Biochemist: The target is an antirestriction protein from Enterobacterales.

Target sequence: MNLTTNTPTCYGEADTRKFLAELLEDTEHRSKVVMLQFLIQSFYEIRVPATAIPDVQAWGLKHLAGKGFYLYPLVEKVYLVRFDNFSISLDNQQLGLGVTLDVLSLVVGESSEPAIYQAYKELREYILSHADTLEGAYTYAKLSHSL

Starting minibinder: HLSWELKIDTLKNFLIVIRNAKLKGRYRKKELFKIFSVVFRELIKDKSEREKVFKALEEFIDKSPDKKEETEILKELIEKLKKAFAEEEAAKNN

Here is the predicted structure of the unmutated complex.
């Protein structure tokens, strides 16, 4: 295991879908992976109202140890992230952490798949254990009730 | 390039997620509609498919063993989206 957690970055929809299908053990139907990809895209369109969200080919994936992962916009800038009556500013990495956790927390249900639950749990733990350096992602997680 | 079956299965899984989110009180109805509208539009780009998709989703909801009150939100979101599409078509014709 690489102890630096230096993980491959996947680019484009096909590479991301292939990686997630294997990681999440969604080998036969792939509907869980498709749902996750579309939910993440939907959340960016809801949370970042400008034309800042690129197509799937402009997204990166970071794999944490185990099942944890997040998708993030490749364009490095500060995004204005909207909630009902206020906004916060996040860079592309913390936006990706926040949105991915938000989506995973929605998908995790009473009968959720073990791999998806573990992905949620590990991403949540990553944000919590790095809250001092991931203040924006932590704030997003609290505001979205995804912890 | 997604198959019809995959699109429908994806939307069915998404409806389950929405119902669960509503039952837990995590999102406002307005937010749930916005999410549903975006996901539907991204998966179903061909307008001629909309009616058939809605029928498939309505059948899925009707066959659900869940209580009627737990699925009421899903029917409301479908009807609201149908209305939004009808209003969009009317606006284009004027």
């Amino acid at each position: 295991m690489n102890l630096t957690t230096n993980t491959p970055t996947c680019y484009g929809e096909a590479d991301t879908r292939k990686f997630l299908a294997e990681l999440l053990e969604d080998t036969e139907h792939r509907s869980k992976v498709v749902m996750l990809q579309f939910l993440i895209q939907s959340f960016y369109e809801i949370r970042v109202p400008a034309t800042a969200i690129p197509d799937v080919q402009a997204w990166g994936l970071k794999h944490l140890a185990g099942k944890g992962f997040y998708l993030y916009p490749l364009v490095e800038k500060v995004y204005l992230v909207r909630f009902d009556n206020f906004s916060i500013s996040l860079d592309n990495q913390q936006l990706g952490l926040g949105v991915t956790l938000d989506v995973l927390s929605l998908v995790v249900g009473e009968s959720s798949e073990p791999a998806i639950y573990q992905a949620y749990k590990e991403l949540r733990e990553y944000i919590l254990s790095h809250a001092d350096t991931l203040e924006g992602a932590y704030t997003y997680a609290k505001l979205s009730h995804s912890l | 390039h997604l198959s019809w079956e995959l699109k429908i299965d994806t939307l069915k899984n998404f409806l389950i997620v929405i119902r669960n989110a509503k039952l837990k009180g995590r999102y406002r109805k307005k937010e749930l509609f916005k999410i549903f509208s975006v996901v539907f539009r991204e998966l179903i780009k061909d307008k001629s498919e909309r009616e058939k998709v809605f029928k498939a989703l309505e059948e899925f909801i009707d066959k659900s063993p869940d209580k009627k009150e737990e699925t009421e939100i899903l029917k409301e979101l479908i009807e609201k989206l149908k209305k939004a599409f009808a209003e969009e078509e009317a606006a284009k014709n004027n």

Every structure and outcome we discuss is a computed prediction, with no measurement behind it. What does K24R/R26W do to the binder?

Structural biologist: Predicted binding is improved. Binder K24 only grazes target G109, whereas arginine packs against it and hydrogen-bonds to the backbone of target S105 and L106. Tryptophan trades R26's polar contacts with target D102, S105 and S144 for packing on L106, and binder R28 takes over D102 and S144. Either swap could be responsible, and both carry forward.

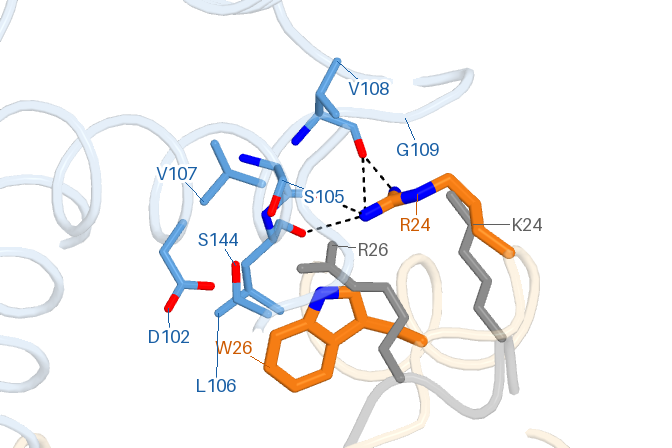
K24R/R26W near target D102, S105 and L106, with old side chains gray, new ones orange and target residues blue. Each close-up shows one of several predicted models, with close polar atoms joined by dashes; some don't hold up in repeat predictions, and the text doesn't count them.

Biochemist: What about adding N13Y?

Structural biologist: Predicted binding is essentially unchanged, so asparagine stays. Its hydrogen bond to target S31 gives way to tyrosine packing against target K32 and M35, apparently an even trade.

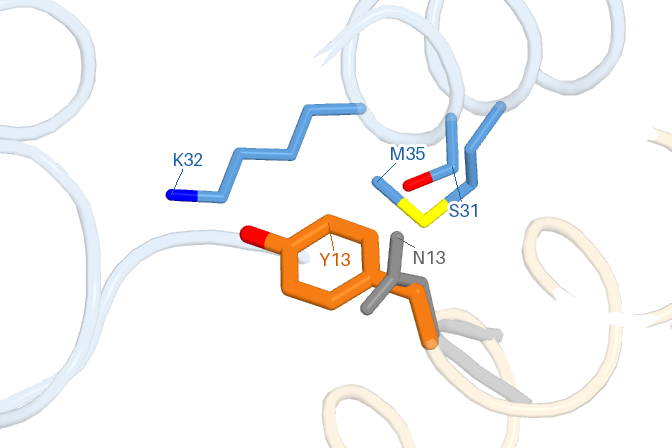
N13Y beside target S31, K32 and M35.

Biochemist: And reversing a loop charge with R28E?

Structural biologist: That is predicted to destabilize the complex greatly. The binder loses its salt bridge to target D102 and its hydrogen bond to the S144 backbone. Glutamate instead sits near target D84, where the negative charges probably repel.

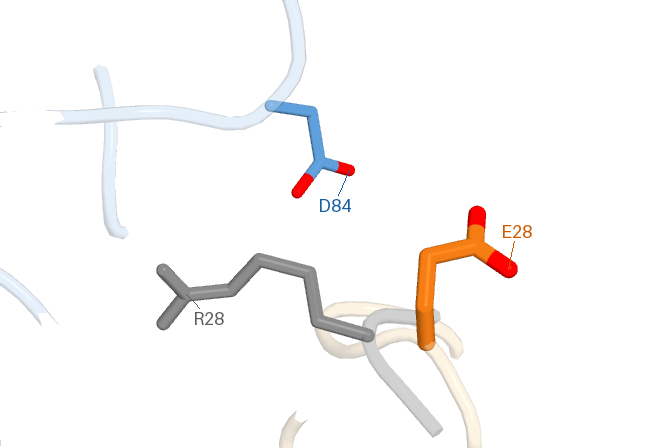
R28E near target D84, with the old binder laid onto the new pose.

Biochemist: How does an uncharged residue fare there, R28I?

Structural biologist: Predicted binding is again sharply reduced. Isoleucine only brushes target F43 and I46, and the binder shifts position. Repulsion therefore seems an incomplete explanation for the previous candidate: arginine's reach and polar contacts probably matter in themselves. R28 stays.

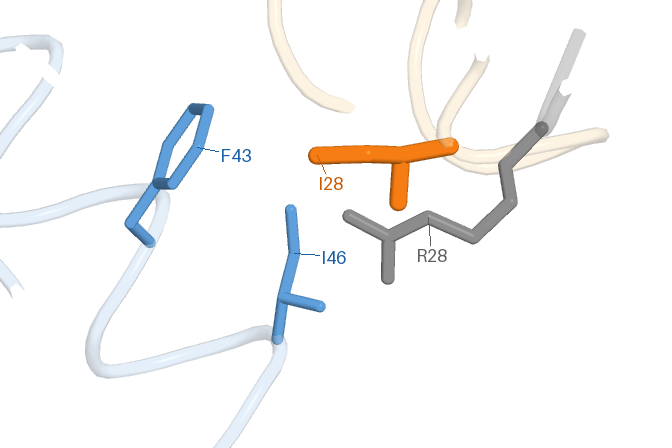
R28I near target F43 and I46, with the old binder laid onto the new pose.

Biochemist: What happens with E42K/L43Y in the second helix?

Structural biologist: Predicted binding is reduced, and the pair is dropped. Lysine turns a like-charge encounter with target E45 into a salt bridge, which looks helpful, but gives up packing on target F38. Tyrosine rests against F38 just as leucine does. Its bulk might fit less well, though this candidate cannot separate the swaps.

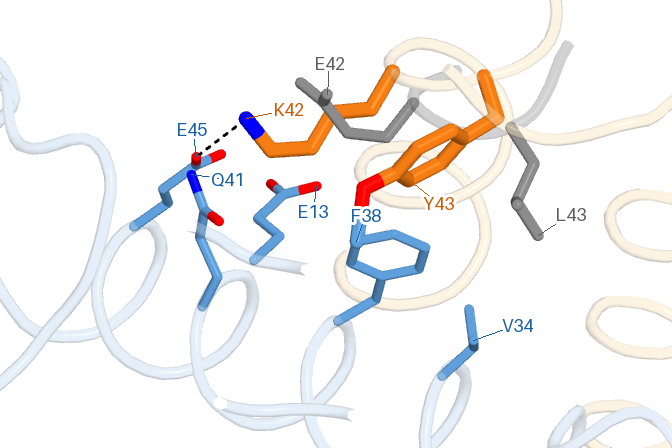
E42K/L43Y beside target F38, Q41 and E45.

Biochemist: And T10Y/K34W, one swap in each helix?

Structural biologist: Together they are predicted to destabilize the complex severely. In the best design so far, binder T10 lies against target V34 and M35, and binder K34 against target I46. The candidate cannot be placed reliably, so its contacts are unknown. One or both rings may be too large.

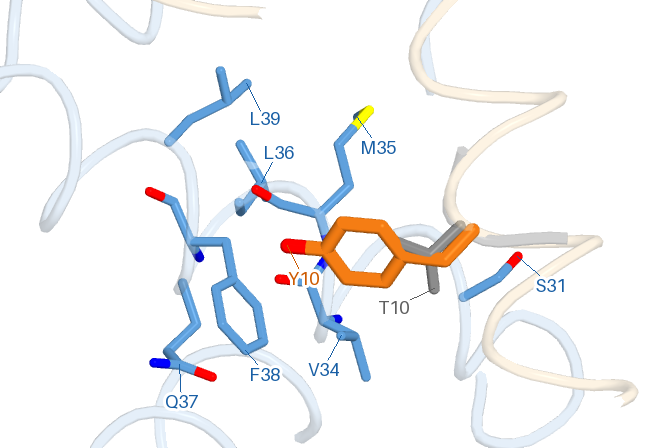
T10Y near target V34 and M35, with the variant laid onto the earlier design's pose.

Biochemist: What does E31S do?

Structural biologist: It reduces predicted binding. Binder E31, in the second helix, forms a salt bridge with target R47 despite lying near the acidic target D84. Serine makes no lasting contact, suggesting that the bridge is worth more than relief from the repulsion.

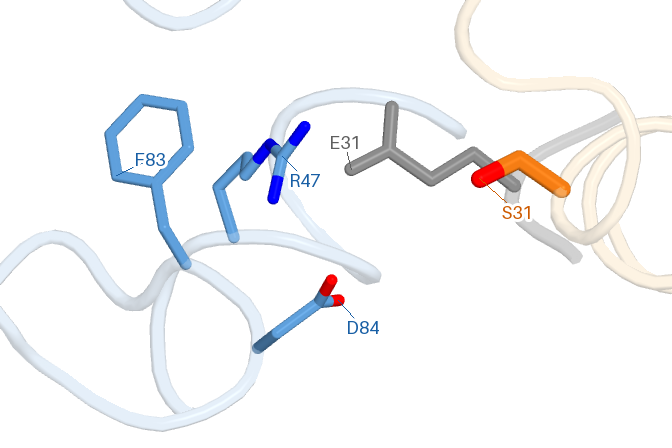
E31S near target R47, F83 and D84.

Biochemist: How about E42R alone?

Structural biologist: This swap is predicted to stabilize the complex, giving the best design so far. Where glutamate faces a like charge, arginine forms salt bridges with target E45 and E13, while still packing on target F38 and adding Q41. Positive charge here is thus unlikely to explain the E42K/L43Y result.

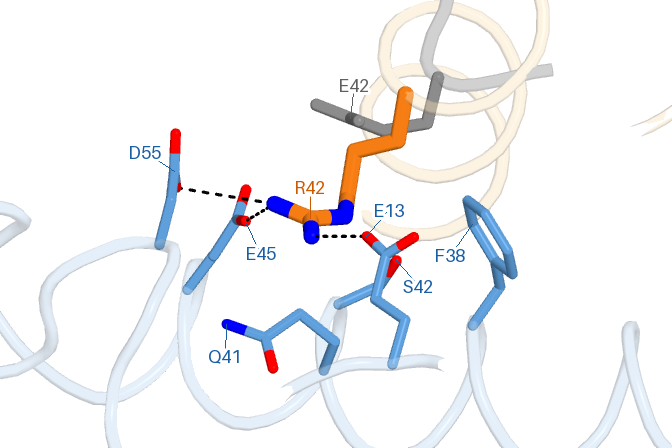
E42R among target E13, F38, Q41 and E45.

Biochemist: Building on that, what about F14L in the first helix?

Structural biologist: Predicted binding is improved, and leucine is kept. Both side chains touch target M35 and L39, so their partners don't explain the gain. The smaller residue may let the helices settle better, since binder V39 now reaches target L39 and binder R42 reaches target S42.

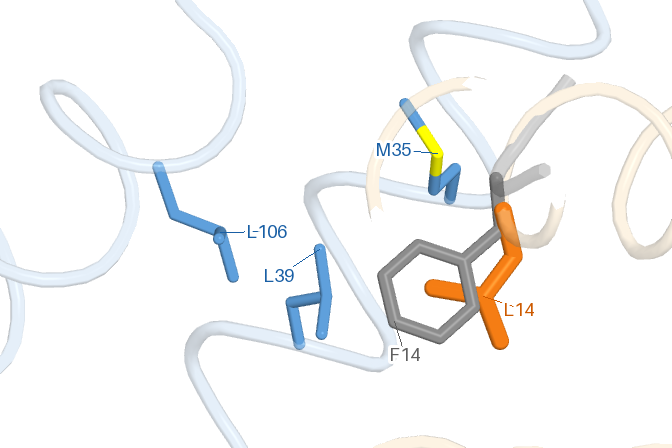
F14L beside target M35, L39 and L106.

Biochemist: Back in the loop, what comes of W26K?

Structural biologist: Predicted binding stays about level, so tryptophan remains. In the current model it leans on target H145. Lysine gains a salt bridge to target D102 and hydrogen bonds to target S105, S146 and nearby backbone, but binder E31 loses its bridge to target R47. That loss, or the cost of stripping water from polar groups, may cancel the gains.

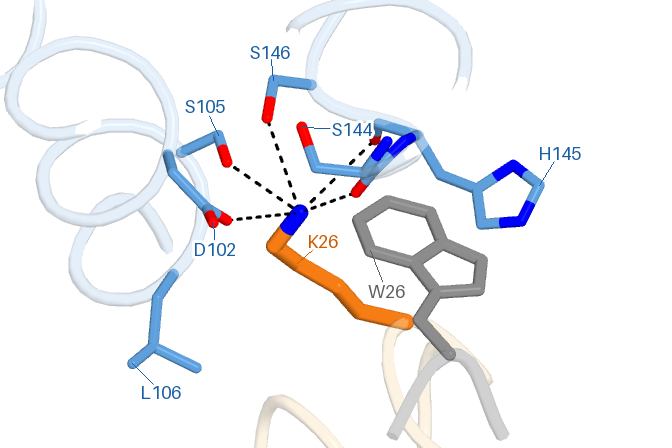
W26K among target D102, S105, H145 and S146.

Biochemist: And A21W/Y27N?

Structural biologist: The pair leaves predicted binding practically unchanged and isn't adopted. Binder A21 only skims target L106, while binder Y27 packs against it and hydrogen-bonds to target D102. Neither replacement holds a steady contact. Y27 may be dispensable, or new contacts, such as binder L32 on target L106, may compensate.

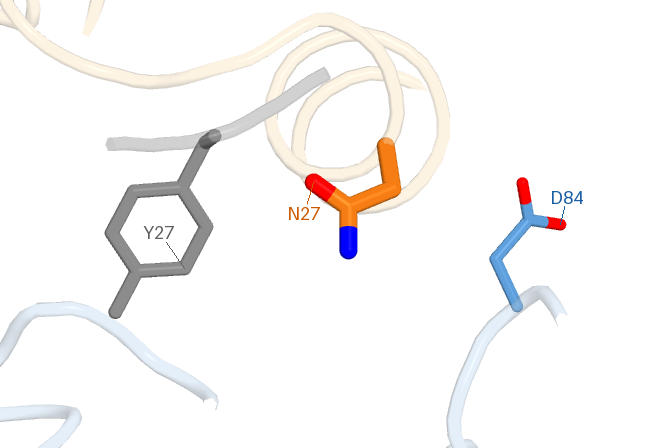
Y27N near target D84, with the old binder laid onto the new pose.

Biochemist: What is the effect of V17I?

Structural biologist: It is predicted to destabilize the complex. This first-helix valine nestles against target M35, L106 and V107. Isoleucine keeps those and reaches target E110, but binder L14 loses M35 and binder R24 loses its bond to the L106 backbone. The extra bulk plausibly nudges its neighbors away.

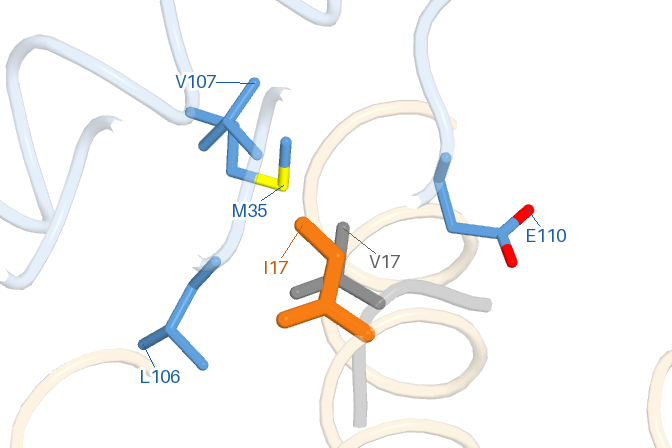
V17I against target M35, L106, V107 and E110.

Biochemist: How does N13V compare?

Structural biologist: Predicted binding is greatly reduced. Valine still touches target M35 but cannot hydrogen-bond to target S31, and binder L2 and L6 lose some packing. Tyrosine gives up that bond without penalty, so perhaps its broader packing compensates in a way that short, branched valine cannot.

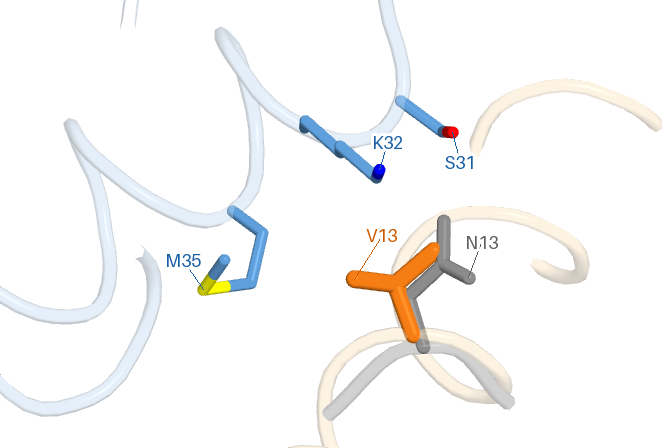
N13V beside target S31, K32 and M35.

Biochemist: And going smaller with L14V?

Structural biologist: That reduces predicted binding, so leucine stays. Valine keeps target M35 but falls short of target L39. Taken with the phenylalanine result, this suggests a site suited to an intermediate size.

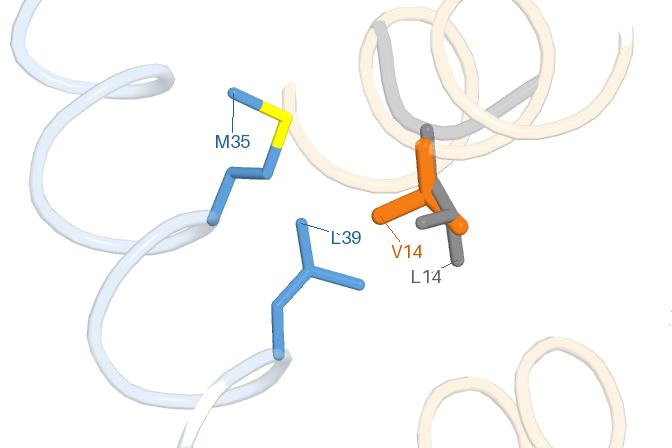
L14V beside target M35 and L39.

Biochemist: What about V38L/R42Y in the second helix?

Structural biologist: This candidate is predicted to stabilize the complex, and both swaps carry forward. Leucine retains valine's contacts with target S42 and E45 and extends to I46. Tyrosine gives up arginine's salt bridges, by now with target E45 and D55, but hydrogen-bonds to E45 and lies against target F38, Q41 and S42. Fuller packing may be the reason, though neither swap is assessed alone.

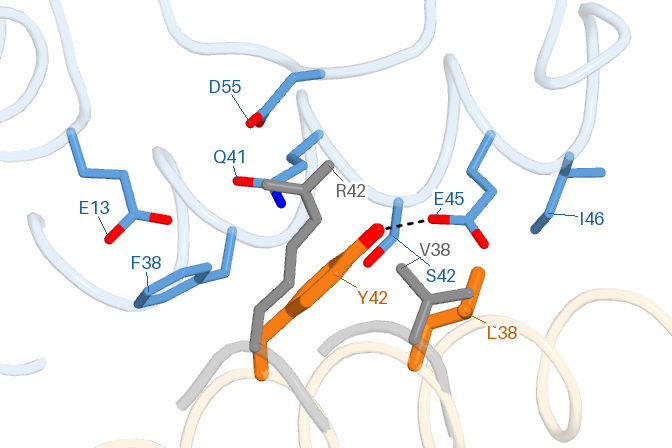
V38L/R42Y along target F38, Q41, S42, E45 and I46.

Biochemist: And W26Y?

Structural biologist: Predicted binding is much the same, and tryptophan is retained. Either ring rests on target L106, so the two appear interchangeable here.

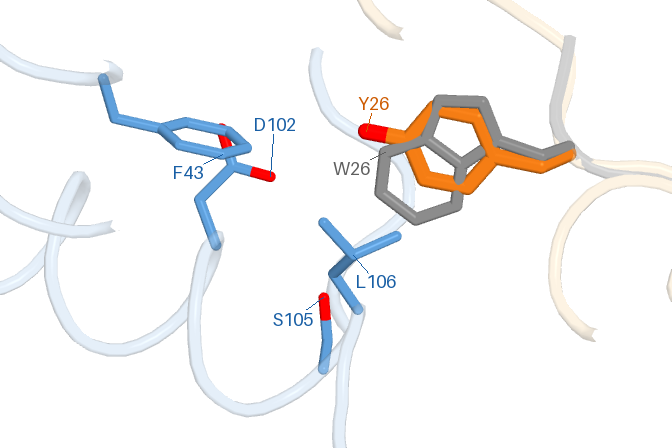
W26Y near target F43, D102, S105 and L106.

Biochemist: Which design comes out best overall?

Structural biologist: The one carrying F14L/K24R/R26W/V38L/E42Y, with predicted binding greatly improved over the start.

Final sequence: HLSWELKIDTLKNLLIVIRNAKLRGWYRKKELFKIFSLVFRYLIKDKSEREKVFKALEEFIDKSPDKKEETEILKELIEKLKKAFAEEEAAKNN

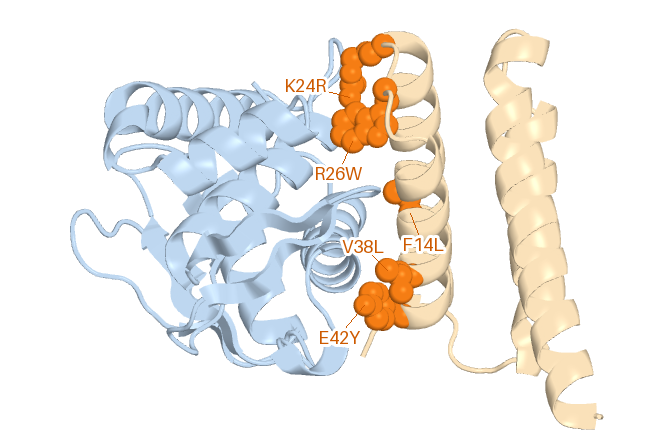
The whole final complex, with the target pale blue, the binder pale orange and side chains that differ from the start as orange spheres.

Biochemist: So what does this target want from a binder?

Structural biologist: The predictions favor closely sized hydrophobic residues against target M35, L39 and L106: leucine at binder position 14 and valine at 17, with N13 bonding to target S31 alongside. On the second helix, they favor L38 with Y42, covering the target helix from F38 to I46. Arginine also suits position 42 better than glutamate, probably because target E45 is close.

Around the binder's loop, they favor R28 paired with target D102, E31 paired with target R47, and R24 reaching the target backbone, although R24's benefit is never isolated. Position 26 accepts tryptophan, tyrosine or lysine.

They argue against acidic or hydrophobic replacements for binder R28, losing E31's charge, valine at 13 or 14, extra bulk at 17, and the pairs T10Y/K34W and E42K/L43Y. A new contact seems worthwhile only when weighed against those it displaces.